Interface mutations in a minibinder against a Eubacteriales cupin protein

The target was a cupin domain-containing protein from Eubacteriales. Its site centred on a loop and the following strand, where acidic residues were interspersed with hydrophobic ones.

Target sequence: MKADLVDNYLLSNIFQKLPDASEFECEEDLLTKGPLRISRILSRGQTSQVYEQEEDEWVMLLVGEAEIAFPDEHGHSIALRSGDFIFLQAGRRHQVTRTSDPCLWLCVFFAADSE

Starting binder, a helical design of 87 residues: DEELFRKYTPIFNRVMREIQRRANELRREGGEEVGRKLTEAELERLLREAARLLKREAAGILDPEEYRRARALFLRLARRNLEYFRQ

Here is the predicted structure of the unmutated complex.
Amino acid sequence: MKADLVDNYLLSNIFQKLPDASEFECEEDLLTKGPLRISRILSRGQTSQVYEQEEDEWVMLLVGEAEIAFPDEHGHSIALRSGDFIFLQAGRRHQVTRTSDPCLWLCVFFAADSE
Amino acid sequence: DEELFRKYTPIFNRVMREIQRRANELRREGGEEVGRKLTEAELERLLREAARLLKREAAGILDPEEYRRARALFLRLARRNLEYFRQ
């Protein structure tokens, strides 16, 4: 996503200027500020490897449907649809096992251990 | 090429994910809030890194010709994906 100058303000729209993503899903950082990172991910039916990350993550599904599995939690999975969001604590292993085509995510990463 | 892509998809995905992360890190230089566009030199550097990572991830592939075909396919698709960050 690329910002445009509008009356001396930078304006962007998360639904515009989307990547092709036909072969690989595409993760694009939208903002980084200190420990905060905001990204969008466009998927078109791809599954992921098991993620294990050091950051806390708040993720919202904006467009489409998806399924996230938690391999260390008896293989439990959840289904998400547009408007759903979930908190993925740092170190909590998870895997996207299914997405619709398209499937657009808003991801917010931040430091886990600021306590 | 479709059959080849399907055969190596897990490896391709792991390498592509890492290269996208590196691309996004490069895009942060010079600003914290909005990523800049990649230069052609940075794109070429990322593709060289992708080739190196692919070779490491494909250590178990014993057919040199199949590896050459898989590498050529992957780098073509990776370039297409990364060109998005230059627009």
């Amino acid at each position: 996503m690329k910002a445009d100058l509008v009356d001396n303000y930078l304006l962007s729209n998360i639904f515009q200027k989307l990547p092709d993503a036909s072969e690989f899903e595409c993760e694009e950082d939208l903002l980084t500020k200190g420990p905060l990172r905001i990204s969008r991910i466009l998927s078109r039916g791809q599954t992921s490897q098991v993620y294990e990350q050091e950051e806390d993550e708040w993720v919202m599904l904006l467009v489409g449907e998806a399924e996230i599995a938690f391999p260390d939690e008896h293989g439990h999975s959840i289904a998400l649809r547009s408007g759903d969001f979930i908190f993925l604590q740092a170190g909590r292993r998870h895997q996207v096992t299914r997405t619709s085509d398209p499937c657009l995510w808003l991801c917010v990463f931040f430091a886990a251990d600021s306590e | 090429d479709e059959e080849l892509f399907r055969k190596y998809t897990p490896i391709f995905n792991r390498v592509m994910r890492e290269i996208q992360r590196r691309a996004n890190e490069l895009r942060r230089e010079g600003g914290e809030e909005v990523g800049r566009k990649l230069t052609e030199a940075e794109l070429e550097r990322l593709l060289r890194e992708a080739a190196r990572l692919l070779k490491r991830e494909a250590a178990g592939i014993l057919d040199p010709e199949e590896y050459r075909r898989a590498r050529a396919l992957f780098l073509r698709l990776a370039r297409r994906n990364l060109e998005y960050f230059r627009q």

No binder was made or assayed; all structures and binding effects were computed. Each candidate was a mutation of the best design so far, termed the reference, and was compared with it. Mutated positions always belong to the binder.

(1) Arg27→Phe replaced a helix 1 residue that formed a salt bridge with target Glu28. Carrying this mutation, the binder was predicted to bind far worse than the reference. The complex could not be modelled reliably, so the new contacts were unknown. An uncharged aromatic ring probably made a poor partner for this polar, acidic stretch.

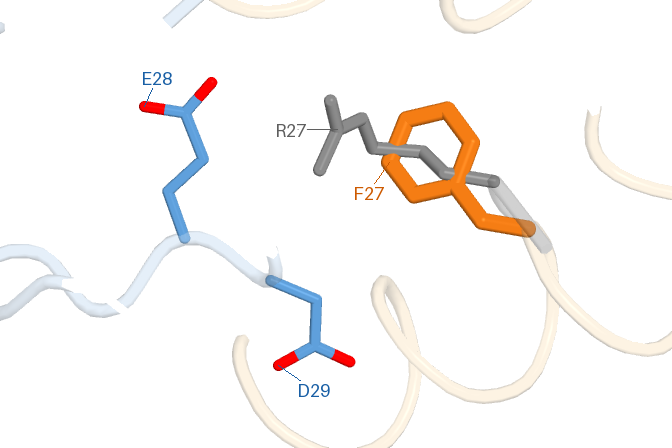
Arg27→Phe laid onto the earlier design's pose, with the old side chain gray, the new one orange, and target Glu28 and Asp29 blue. Only one of the repeated predictions is pictured each time, with dashes for its possible hydrogen bonds; the text follows the consensus of the predictions, so the two can differ.

(2) Phe74→Tyr added a hydroxyl to a helix 3 ring that rested against target Phe24. The variant's predicted binding was judged far worse. Tyrosine still met Phe24, but binder Asn24 and Glu33 lost their packing against target Glu28 and Leu31, respectively. Burying a polar group in a hydrophobic contact may have been costly.

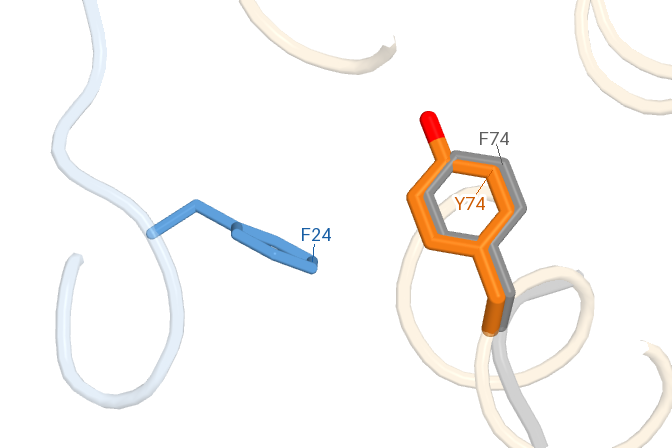
Phe74→Tyr beside target Phe24.

(3) Glu32→Gly removed a loop side chain at a position that only grazed target Thr32. With the reference as the baseline, it lowered predicted affinity. Glycine remained marginal to the interface; binder Val34 gained contact with target Asp29, Leu30 and Leu31, while binder Glu33 lost its salt bridge to target Lys33. Added flexibility may have let the loop settle less favorably.

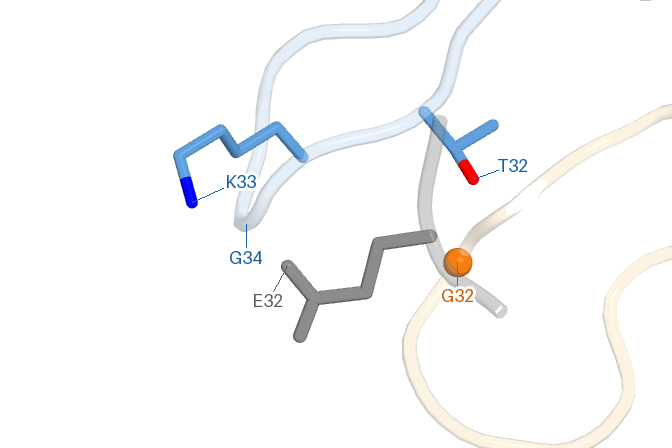
Glu32→Gly with target Thr32, Lys33 and Gly34.

(4) Glu33→Gly altered the next loop residue, which lay against target Leu31 and paired with target Lys33. The resulting binder was expected to bind like the reference, which was retained. Glycine made a backbone-to-backbone hydrogen bond with target Thr32, and binder Glu32 took over the salt bridge to Lys33, plausibly offsetting the loss.

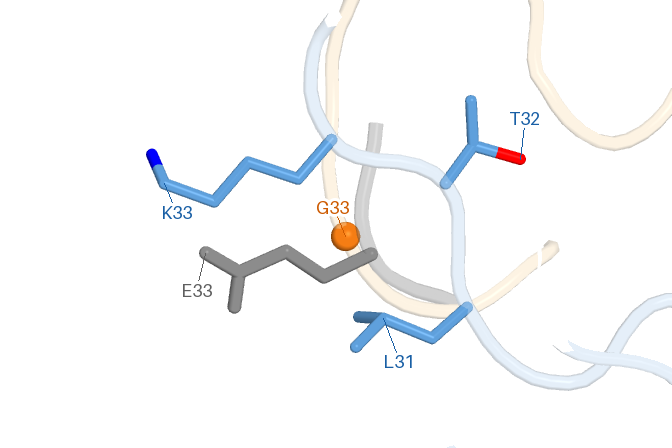
Glu33→Gly with target Leu31, Thr32 and Lys33.

(5) Gly35→Pro changed a loop residue with no persistent target contact. Its computed binding was judged better, and this candidate became the reference. Proline packed against target Asp29 and Leu30. Binder Arg17 gained a salt bridge to target Glu25, and binder Arg27 exchanged its bridge to target Glu28 for a hydrogen bond to the Asp29 backbone. The new contacts, perhaps helped by a stiffer loop, apparently outweighed some lost packing elsewhere and the approach of binder Arg28 to the like-charged target Arg37.

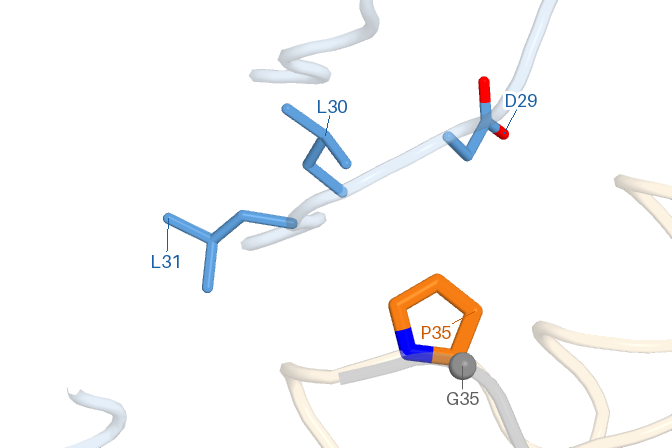
Gly35→Pro with target Asp29, Leu30 and Leu31.

(6) Pro35→Phe put an aromatic ring where proline had met target Asp29 and Leu30. Predicted affinity stayed at baseline, and proline was kept. Phenylalanine preserved both contacts and reached target Leu31. Binder Arg21 gained salt bridges to target Glu27 and Asp29, while binder Arg27 and Glu33 lost hydrogen bonds to the target backbone. These gains and losses may have cancelled.

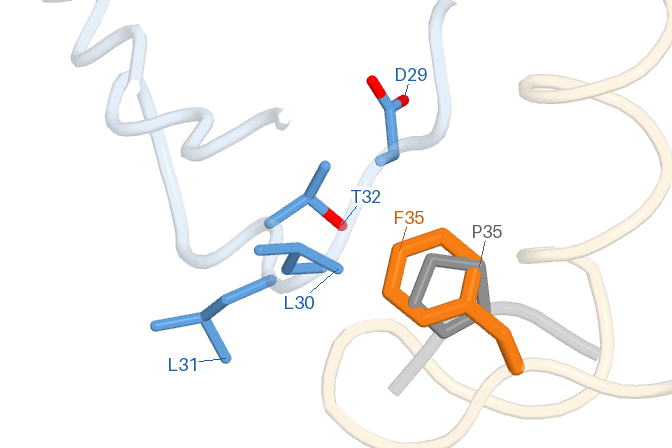
Pro35→Phe with target Asp29, Leu30, Leu31 and Thr32.

(7) Arg27→Lys kept the positive charge of a residue now hydrogen-bonded to the backbone of target Asp29. Carrying lysine, the binder was predicted to bind far worse. Lysine lacked that bond and only brushed target Glu28. Binder Phe85 also lost contact with Glu28, although binder Arg80 gained a salt bridge to target Asp20. Charge alone seemed insufficient without the reach and hydrogen-bonding geometry of arginine's guanidinium group.

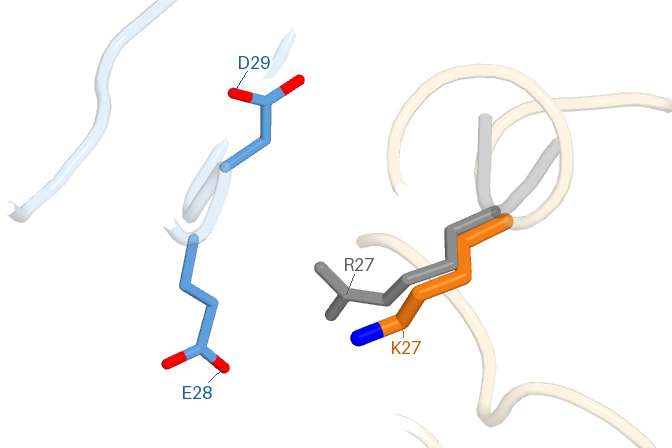
Arg27→Lys with target Glu28 and Asp29.

(8) Leu77→His replaced a helix 3 residue lying against target Glu23 and Phe24. The variant's modelled binding was judged worse. Histidine touched the same residues, so the contacts did not explain the decline. A more polar side chain may have covered the Phe24 ring less favorably.

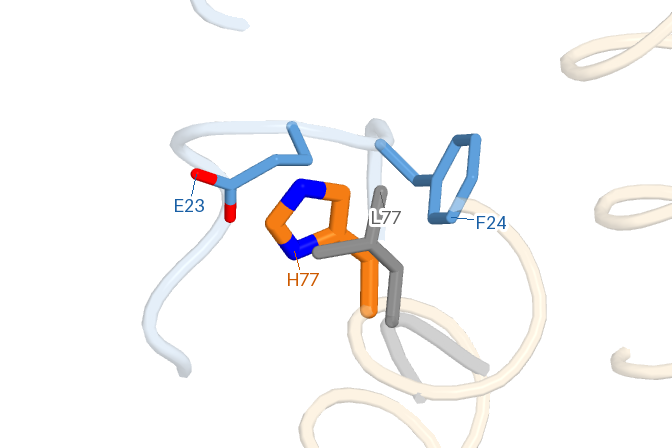
Leu77→His with target Glu23 and Phe24.

(9) Pro35→Val placed a branched side chain at the contact with target Asp29 and Leu30. Relative to the reference, it sharply lowered predicted affinity. Valine touched both residues and target Leu31, as phenylalanine had, so contacts did not account for the difference. Branching next to the backbone may have suited this loop's conformation poorly.

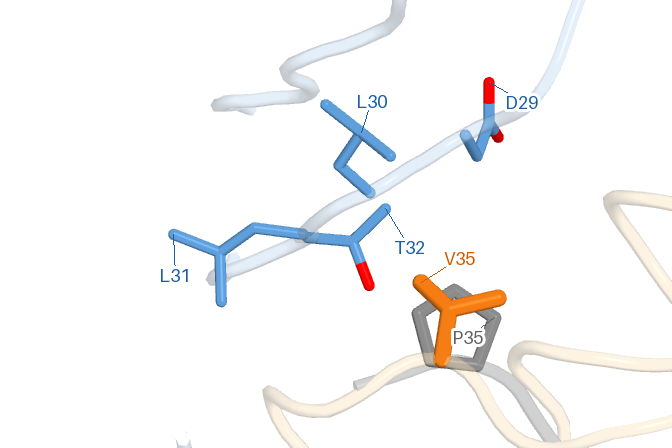
Pro35→Val with target Asp29, Leu30, Leu31 and Thr32.

(10) Glu33→Ala shortened a residue that packed and formed a salt bridge with target Lys33, while its backbone bonded to that of target Thr32. The binder was expected to bind like the reference, and the mutation was not adopted. Only the backbone hydrogen bond remained, suggesting that the salt bridge contributed little.

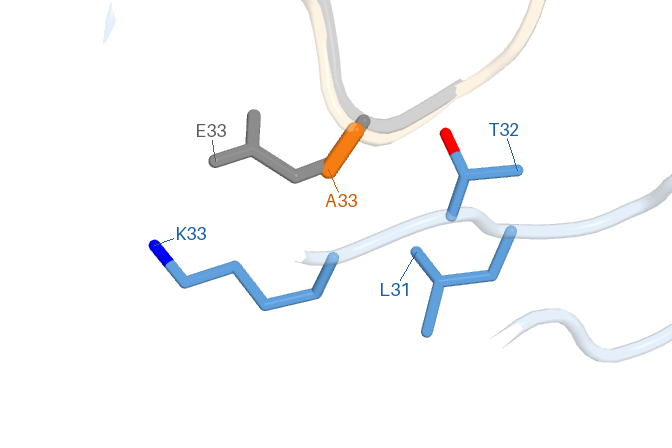
Glu33→Ala with target Leu31, Thr32 and Lys33.

(11) Asn81→His enlarged a helix 3 residue that scarcely reached target Phe24, Glu25 and Cys26. Its predicted binding was judged better, and the candidate, which retained Pro35, became the reference. Histidine packed against Phe24 and Cys26, and binder Gln20 gained packing with target Glu27. The ring probably filled space that asparagine had left open.

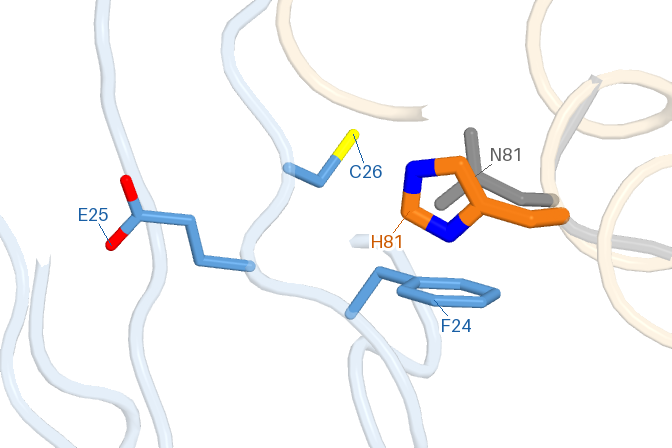
Asn81→His with target Phe24, Glu25 and Cys26.

(12) His81→Gln exchanged the ring touching target Phe24 and Cys26 for a flexible amide. Computed affinity remained at baseline, and histidine stayed. Glutamine met Phe24 and hydrogen-bonded to the backbone of target Glu25, while binder Gln20 lost its contacts with target Cys26 and Glu27. Reaching the target seemed to matter more here than having a ring.

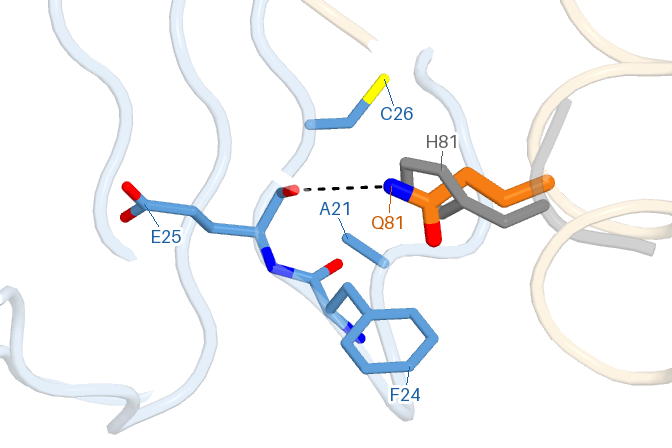
His81→Gln with target Ala21, Phe24, Glu25 and Cys26.

(13) Pro35→Gly restored the starting residue where proline packed against target Asp29 and Leu30. With this reversion, the binder was predicted to bind worse. Glycine held no lasting contact, and binder Phe5, Phe12 and Arg17 lost interactions with target Glu23, Phe24 and Glu25, respectively, although binder Arg21 gained salt bridges. The loop contact may therefore have helped to seat helix 1.

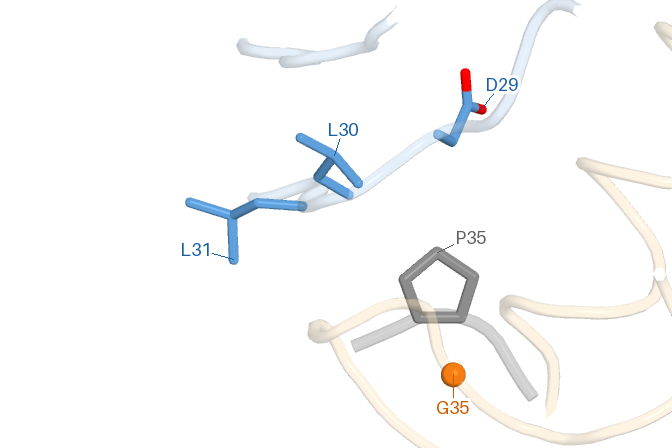
Pro35→Gly with target Asp29, Leu30 and Leu31.

(14) Arg27→Lys, now in the His81 background, again replaced the residue bonded to the backbone of target Asp29. The variant's modelled binding was judged worse. Lysine made only glancing contact with target Glu28, and packing was lost between binder Phe85 and Glu28 and between binder Arg28 and target Arg37. Though smaller than before, the penalty again pointed to a role for the guanidinium group.

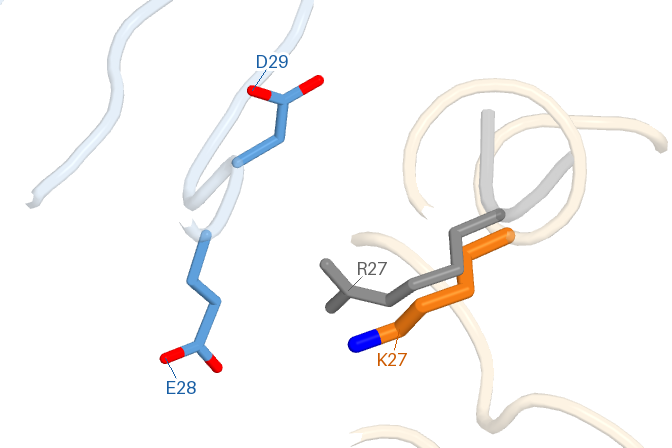
Arg27→Lys beside target Glu28 and Asp29.

(15) Arg17→Val changed a helix 1 residue that formed a salt bridge with target Glu25 and both packed and hydrogen-bonded with target Tyr51. Predicted affinity held at baseline, and arginine was kept. Valine made only faint contact with Tyr51. Arginine's interactions may have done little more than repay the cost of ordering and desolvating its long side chain.

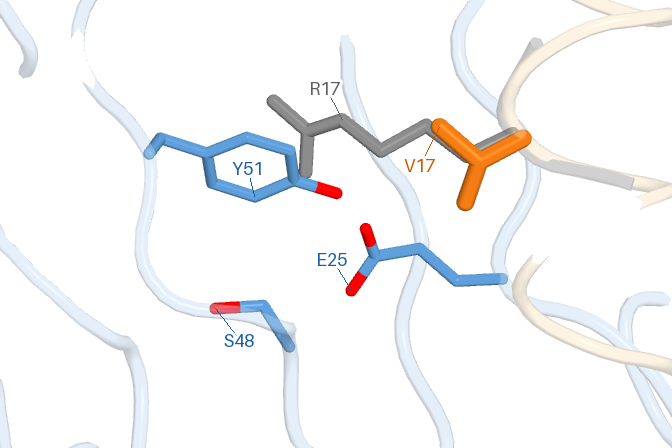
Arg17→Val with target Glu25, Ser48 and Tyr51.

(16) Glu33→Ala was repeated alongside His81, with the glutamate still contacting target Thr32 and Lys33. The binder was again expected to bind like the reference, which stood. Alanine kept the backbone bond to Thr32 and gave up Lys33, consistent with a largely dispensable side chain.

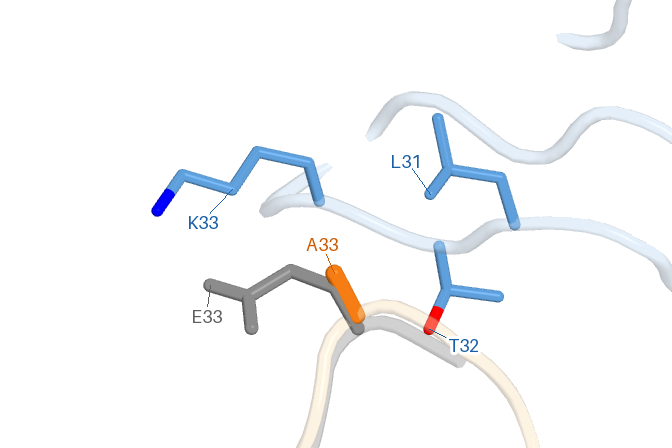
Glu33→Ala beside target Leu31, Thr32 and Lys33.

(17) Glu32→Gln neutralized the loop residue that skimmed target Thr32. Its computed binding was judged equivalent, and the reference was unchanged. Glutamine touched Thr32 just as lightly. The earlier penalty for glycine thus more likely reflected backbone freedom than lost charge.

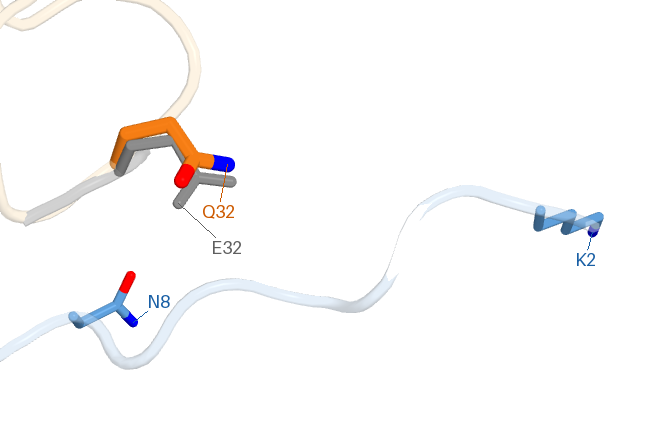
Glu32→Gln with target Lys2 and Asn8.

The best design overall was candidate 11, carrying Gly35→Pro + Asn81→His. It was predicted to bind far better than the starting binder, and its interface was modelled with confidence.

Final sequence: DEELFRKYTPIFNRVMREIQRRANELRREGGEEVPRKLTEAELERLLREAARLLKREAAGILDPEEYRRARALFLRLARRHLEYFRQ

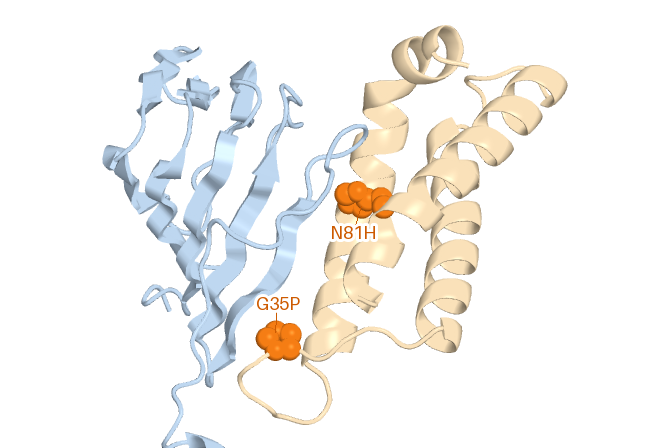
The final complex, with the target pale blue, the binder pale orange, and the side chains from Gly35→Pro + Asn81→His as orange spheres.

Overall, the predictions favored a hydrophobic cover for target Phe24, supplied by binder Phe5, Phe12, Met16, Phe74 and Leu77, together with a side chain at position 81 large enough to reach it, either histidine or glutamine. Along the acidic strand, they favored arginine at binder position 27, which joined binder Gln20 and Asn24 in hydrogen bonding to the target backbone. Binder Tyr84 and Phe85 covered target Cys26 and Glu28, though neither was varied. At binder position 35, proline or phenylalanine suited target Asp29 and Leu30.

The charges at binder positions 17, 32 and 33 appeared individually dispensable. The predictions disfavored the more polar tyrosine at 74 and histidine at 77, lysine or phenylalanine at 27, glycine at 32 or 35, and valine at 35.